# Fitting a nanobody to a helical face of a DUF4180 protein

How do you cover an exposed tryptophan and tyrosine when charged side chains lie all around them? The rings favor nonpolar company, while the charges need water or a polar partner. That is the problem posed by this site on a bacterial DUF4180 domain-containing protein.

Here is the target: MSTERHDPDRVLHLDPAGPLVSTSDDTSDLIGDAWANARDTVAVPVARLDPRFFDLASGFAGAVAQKFVNYRIRLAVVGDVTAYESASRAFRDWVRESNRGDHVWFVADEAALAERLRG

And here is our starting nanobody: QVQLVESGGGLVQPGGSLRLSCAASGRTSSLSSIPVLAWFRQAPGQGLEAVATILIEDGSTYYADSVKGRFTISRDNSKNTLYLQMNSLRAEDTAVYYCAALVDDSSFSIYWGQGTLVTVSS

Predicted structure:
Amino acid sequence: MSTERHDPDRVLHLDPAGPLVSTSDDTSDLIGDAWANARDTVAVPVARLDPRFFDLASGFAGAVAQKFVNYRIRLAVVGDVTAYESASRAFRDWVRESNRGDHVWFVADEAALAERLRG
Amino acid sequence: QVQLVESGGGLVQPGGSLRLSCAASGRTSSLSSIPVLAWFRQAPGQGLEAVATILIEDGSTYYADSVKGRFTISRDNSKNTLYLQMNSLRAEDTAVYYCAALVDDSSFSIYWGQGTLVTVSS
């Protein structure tokens, strides 16, 4: 029996005003909360991400993304990342490639996320 | 391949307690190596609801708001068994309870038990 229904309530939405997601433990907490509440997607506002996420050389984004994939939870980064895309071709390419798949999504706002989940 | 078998369900009065067990078996069934163990429930005519989760990584536990403070997930690796202790039971806790395991194999498969019925009724 699968918890993966086409239910818009399957998203765990983080409050933009909360603390930064900056450690492996922070990532594990989001994943555990998603599982305990039958969420298959965690929507993380740009303001909630440690700045290392946007510096690919730090390795932070890769580690976060891989953990979400391994635990069967989609990561949705919500907000404006255009400044980071303009500053780094590698980051822009990663956003483009991620958005072609179903594991990590970059969306401009919550409305865009909702639209993408519909289809 | 992992097989999960729930037990311990039954009829109980409101305010009562019940302990569910989920015994793991199969070729790669050690609970100490399973990344996520969880309990879900489904009331008649309702969708599947998450109840409690434990991550093997650090043993952290997570609970749905509806059961927080009343239910406790735990495991006994020597008995290869996952538990759900349910206290202060309410009529709305009536459901079939399922255990689930996310297994660290090449596809990160989720295995489910057959369920055990809990009825909370005066």
């Amino acid at each position: 029996m699968s918890t993966e229904r086409h239910d818009p309530d399957r998203v765990l939405h983080l409050d933009p005003a909360g603390p930064l997601v900056s450690t492996s433990d922070d990532t594990s907490d989001l994943i555990g909360d998603a599982w305990a509440n039958a969420r298959d997607t965690v929507a993380v506002p740009v303001a909630r991400l440690d700045p290392r996420f946007f510096d690919l050389a730090s390795g932070f984004a890769g580690a976060v993304a891989q953990k979400f994939v391994n635990y069967r939870i989609r990561l949705a980064v919500v907000g404006d990342v255009t400044a980071y895309e303009s500053a780094s071709r590698a980051f822009r390419d990663w956003v483009r490639e991620s958005n072609r798949g179903d594991h990590v999504w970059f969306v401009a706002d919550e409305a865009a996320l909702a639209e993408r989940l519909r289809g | 391949q992992v097989q999960l078998v729930e037990s311990g369900g039954g009829l109980v009065q409101p305010g009562g307690s019940l302990r569910l067990s989920c015994a793991a078996s199969g070729r790669t069934s050690s609970l100490s190596s399973i990344p996520v163990l969880a309990w879900f429930r489904q009331a008649p005519g309702q969708g599947l609801e998450a109840v409690a989760t434990i991550l093997i990584e650090d043993g952290s536990t997570y609970y749905a708001d509806s059961v927080k403070g009343r239910f406790t997930i735990s495991r006994d690796n020597s008995k290869n068994t996952l538990y759900l202790q349910m206290n202060s039971l309410r009529a709305e806790d009536t459901a079939v309870y399922y255990c689930a395991a996310l297994v660290d194999d090449s596809s990160f498969s989720i295995y489910w038990g057959q369920g055990t019925l809990v009825t909370v009724s005066s």

Every structure and binding effect I describe is computed from modelled interfaces, not measured. Numbering is sequential along each chain and follows no antibody scheme.

At the start, all three CDR loops and some framework residues gather around target W35 and Y71, and CDR2 also reaches target D29 and K67. Each mutant is made from the best design so far.

## P35F+Y62L

We begin with P35 in CDR1, which rests against target Y71, and Y62 in CDR2, which lies over target D29 and G32 and hydrogen-bonds to D29. Here's my read on P35F+Y62L: probably a loss in predicted affinity. No reliable complex emerges. Leucine cannot make that hydrogen bond, but either edit could be responsible.

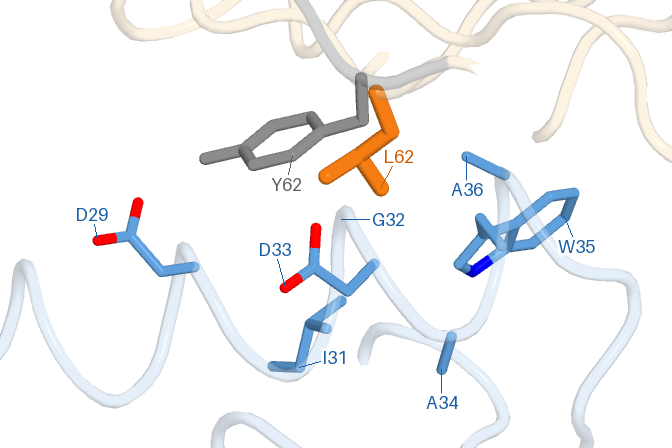
Y62L is overlaid on the earlier pose near target D29 and G32, with the old side chain gray, the new one orange and target residues blue. The close-ups each come from a single predicted structure, whose polar contacts are dashed; the text goes by what most predictions agree on, which may be fewer bonds.

## I110Q

In CDR3, I110 leans on target W35. With I110Q, the modelled association seems to deteriorate. The binder's placement is uncertain, but I suspect a polar amide is a poor substitute for hydrocarbon beside that ring.

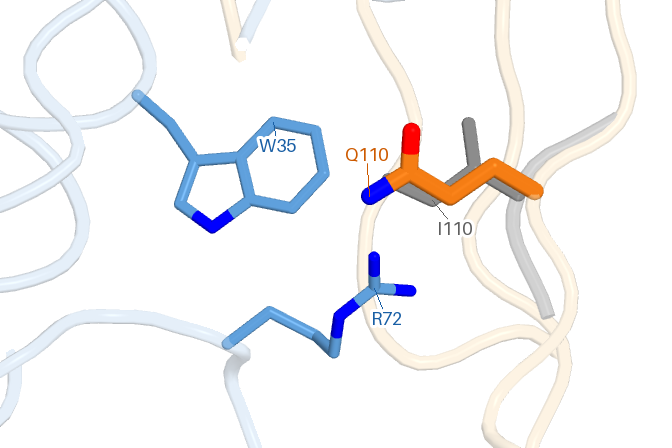
I110Q is overlaid on the earlier pose beside target W35 and R72.

## L102F+S109D

Also in CDR3, L102 nestles among target W35, Y71 and R72, while S109 just grazes R72. If you make L102F+S109D, predicted binding goes down. You might expect aspartate to suit the arginine, but without a dependable structure I cannot say what either edit does.

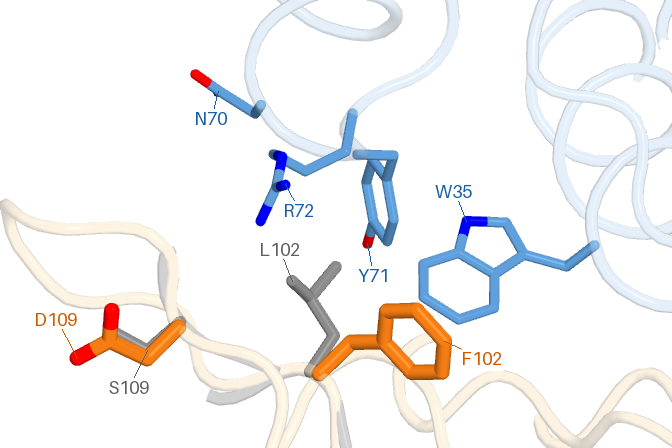
L102F+S109D is overlaid on the earlier pose near target W35, Y71 and R72.

## V36M+E57T+Y62V

V36 in CDR1 touches target W35 and Y71. In CDR2, E57 hydrogen-bonds to target S28 and forms a salt bridge with K67, while Y62 bonds to target D29. V36M+E57T+Y62V is expected to weaken binding. The geometry is unresolved, though giving up those polar partnerships is a plausible cost.

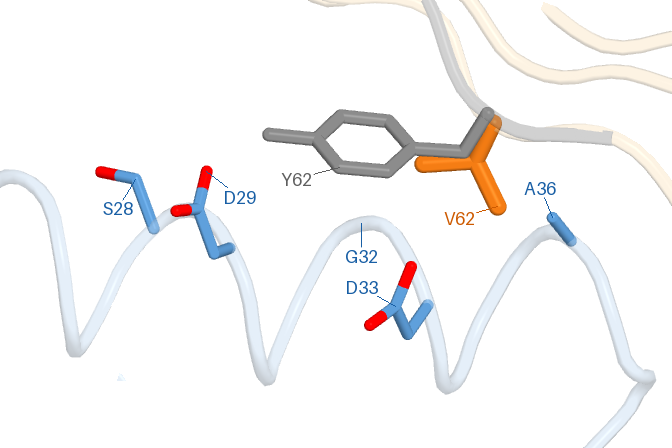
Y62V is overlaid on the earlier pose near target D29, G32 and D33.

## P35A+V36I

These CDR1 neighbors both meet target Y71, and V36 also meets target W35. The P35A+V36I mutant should, by prediction, bind about as well as the best design so far. Alanine and isoleucine keep the same partners, suggesting that modest nonpolar changes are tolerated. We stay with the starting design.

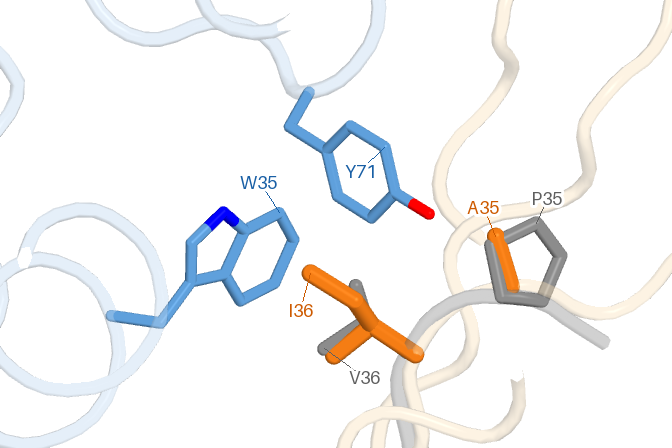
P35A+V36I appears beside target W35 and Y71.

## V36I+T53V+F108N

Binder V36 contacts both target rings. T53 in CDR2 meets target W35 and A36, hydrogen-bonding to the A36 backbone. F108 in CDR3 lies against target N70 and R72, with a backbone hydrogen bond to R72. My read on V36I+T53V+F108N is that computed affinity probably falls. No trustworthy arrangement results. Losing the threonine hydroxyl may matter, but that edit is not isolated.

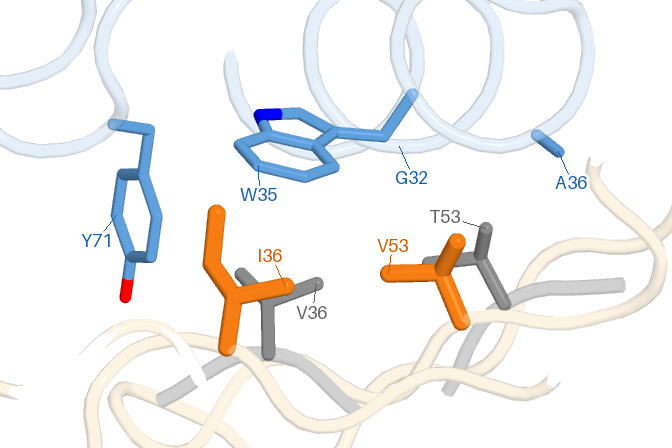
T53V and V36I appear with target W35, A36 and Y71.

## P35L

Now take binder P35 alone, against target Y71. With P35L, the modelled association seems to improve greatly. Leucine contacts the same tyrosine, so the partner alone doesn't explain it. Its branched side chain may cover the ring better, and removing proline may relax the loop. We carry P35L forward.

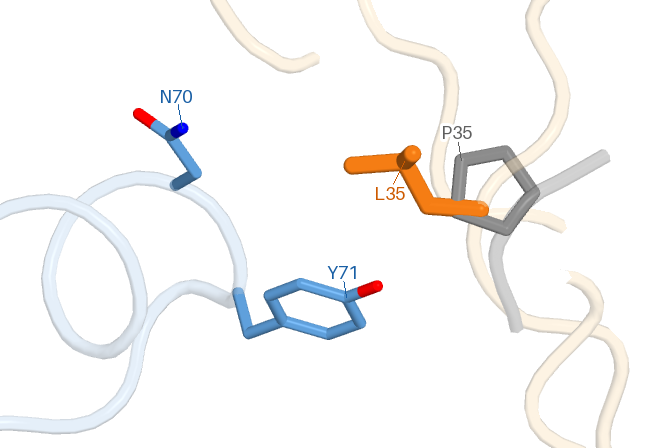
P35L appears beside target N70 and Y71.

## E57L+Y62L

Back in CDR2, E57 pairs with target S28 and K67, and Y62 bonds to target D29 while covering G32 and D33. If you make E57L+Y62L, predicted binding goes down sharply.

The binder shifts. Its L57 now meets target N70 and Y71, with a backbone hydrogen bond to Y71, and its L62 stays over target D29 and G32. Other contacts rearrange too: binder D58 picks up target S28, while framework A50 leaves target N37 and A38. Apparently the new contacts cannot repay the lost salt bridge and side-chain hydrogen bonds.

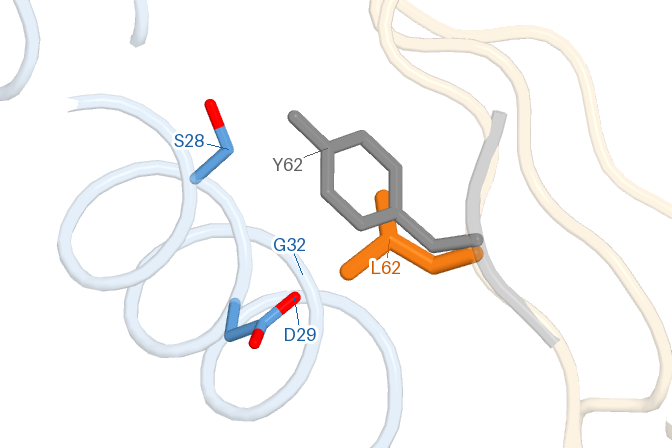
Y62L appears near target S28, D29 and G32, with the old binder overlaid on the new pose.

## L35D+V36L+T53R

Binder L35 touches target Y71, binder T53 touches target W35, and binder V36 touches both. L35D+V36L+T53R is expected to weaken binding severely. I have no credible structure to inspect, but pressing charges against the aromatic patch probably carries a steep cost in lost hydration.

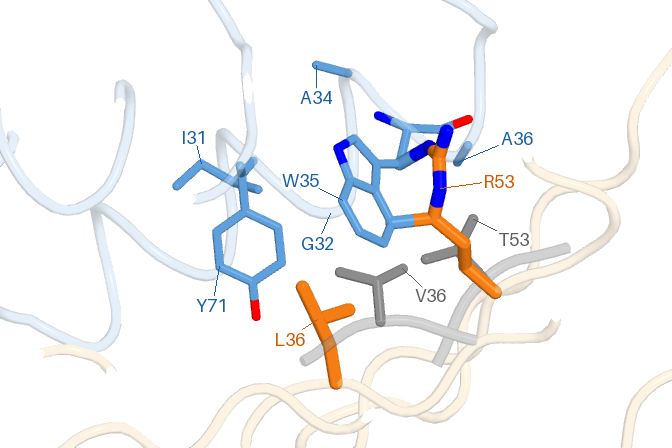
T53R and V36L appear with target W35, A36 and Y71.

## V36L+S106G

Binder V36 spans the target rings, whereas S106 in CDR3 has no lasting contact with the target. The V36L+S106G mutant is predicted to bind more tightly than the best design so far. L36 keeps both rings, G106 remains unengaged, and binder L55 loses target Y71. Leucine may fill the space better, although glycine could help by reshaping the loop. Both edits go forward.

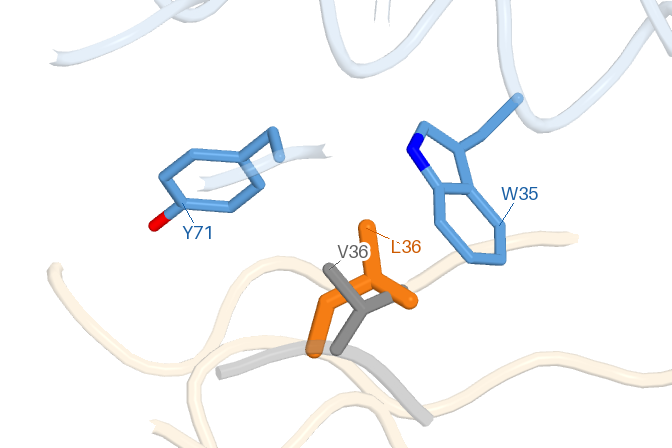
V36L appears with target W35 and Y71.

## L35P

What happens if binder L35, against target Y71, returns to proline? Here's my read on L35P: probably a large loss in predicted affinity. Proline still touches Y71, and binder L55 regains it, while binder T53 loses contact with target A36. The advantage of leucine seems to persist in this new background, so we keep it.

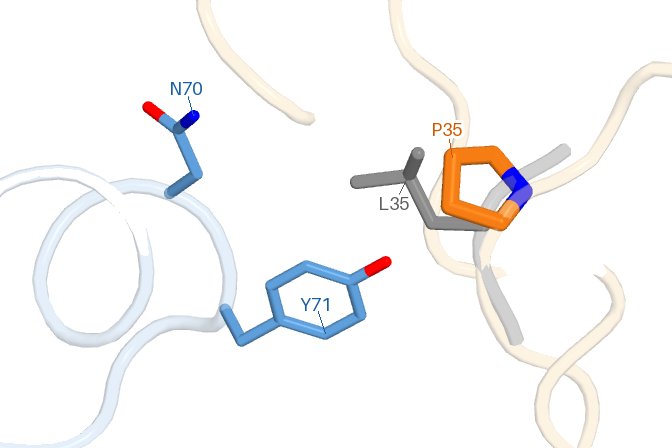
L35P appears beside target N70 and Y71.

## D58T+F108G+I110V

D58 in CDR2 sits near another negative charge, target D25. Binder F108 contacts target N70 and bonds through its backbone to R72, and binder I110 meets target W35 and R72. With D58T+F108G+I110V, the modelled association seems to improve.

T58 only brushes target D25 and S28, G108 retains the backbone bond, and V110 makes glancing contact with target W35 and R72. Binder L55 recovers target Y71. Relief of charge repulsion is an attractive explanation, but it isn't tested alone. We carry all three edits forward.

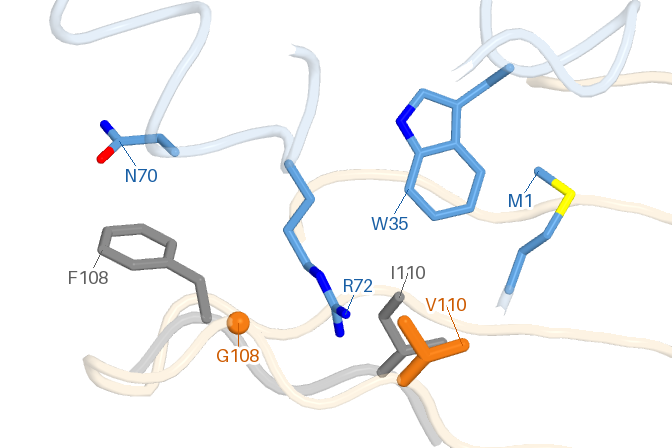
F108G and I110V appear near target W35, N70 and R72.

## V110I

Binder V110 only skims target W35 and R72. If you make V110I, predicted binding stays about where it is. Isoleucine restores fuller contact with both, to no evident benefit. That suggests the previous gain comes from D58T, F108G or the pair. Valine stays.

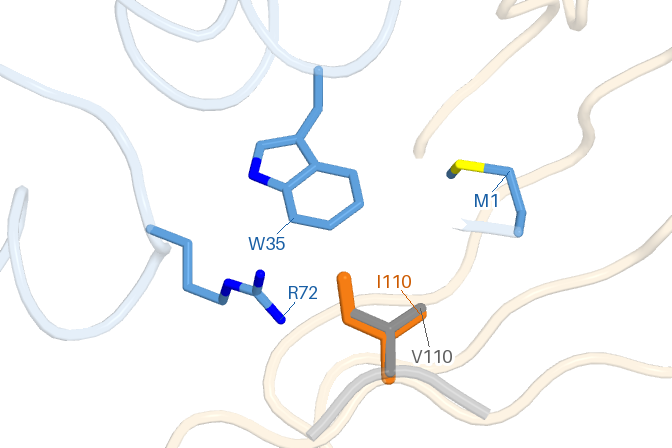
V110I appears near target W35 and R72.

## L55I+L102Y+V110L

L55 in CDR2 lies across target S28, G32 and Y71. Binder L102 meets target W35, Y71 and R72, and binder V110 lightly touches W35 and R72. L55I+L102Y+V110L is expected to weaken binding substantially.

Y102 keeps its partners and adds a hydrogen bond to the target N70 backbone, and L110 settles against target W35. But I55 loses target S28, and framework F40 loses target W35. Added bulk may disturb the fit around the tryptophan, though I cannot apportion the blame.

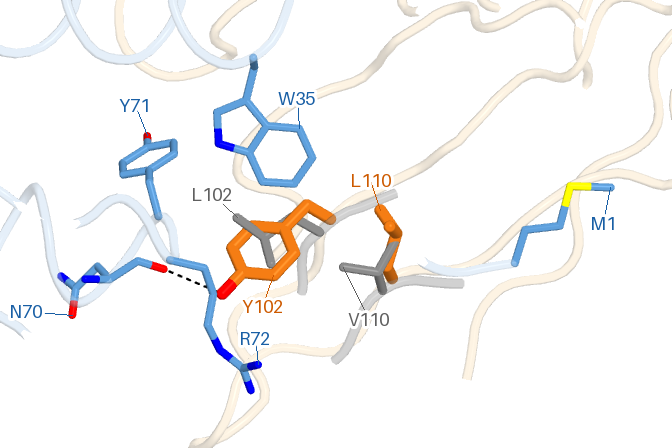
L102Y and V110L appear with target W35, N70, Y71 and R72.

## L35N

Binder L35 now contacts both N70 and Y71 on the target. The L35N mutant should, by prediction, bind less tightly than the best design so far. Asparagine keeps Y71 but loses N70, and binder L55 loses target G32. Since asparagine is roughly leucine's shape, I infer that nonpolar character matters here.

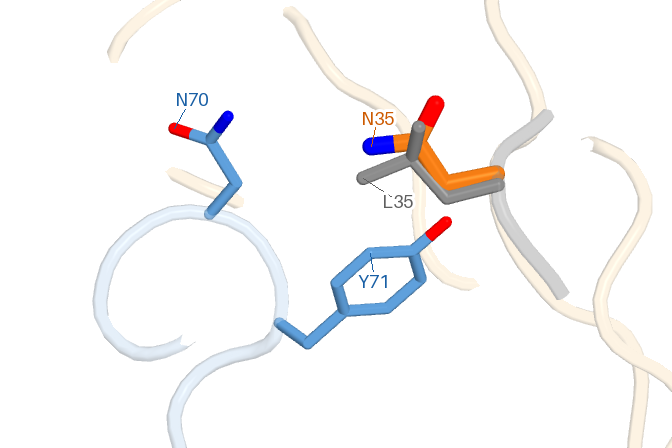
L35N appears beside target N70 and Y71.

## P35L+V36L+D58T+S106G+F108G+I110V

These edits together give the best design overall, with a confidently modelled interface and predicted binding far better than at the start.

Here is its sequence: QVQLVESGGGLVQPGGSLRLSCAASGRTSSLSSILLLAWFRQAPGQGLEAVATILIETGSTYYADSVKGRFTISRDNSKNTLYLQMNSLRAEDTAVYYCAALVDDGSGSVYWGQGTLVTVSS

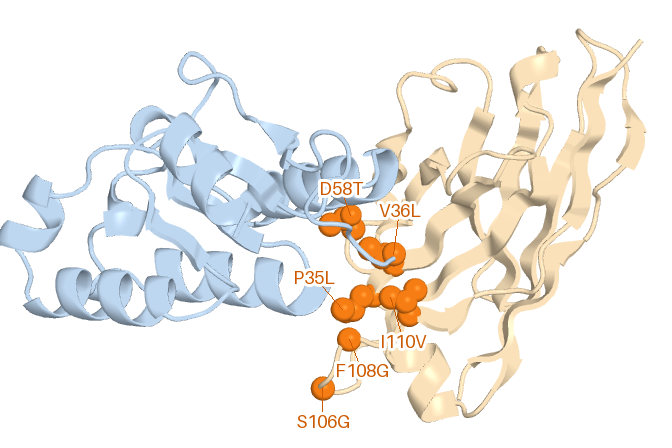
The whole final complex shows the target in pale blue, the binder in pale orange and the side chains changed from the start as orange spheres.

So what does this target want? The predictions favor nonpolar cover for target W35 and Y71, supplied by binder leucines at 35, 36, 55 and 102, along with framework F40. The evidence is clearest for L35. Around that core, they favor keeping polar partners: binder T53 for the target A36 backbone, binder E57 for target K67, and binder Y62 for target D29.

At the edges, a neutral residue at binder position 58 appears to suit target D25, glycine suffices for the backbone bond at 108, and either valine or isoleucine serves at 110. The predictions argue against proline or asparagine at 35 and glutamine at 110. More tentatively, because those edits come in combinations, they disfavor charges against the target rings, aromatic bulk at 102, and trading the polar contacts of CDR2 for hydrocarbon.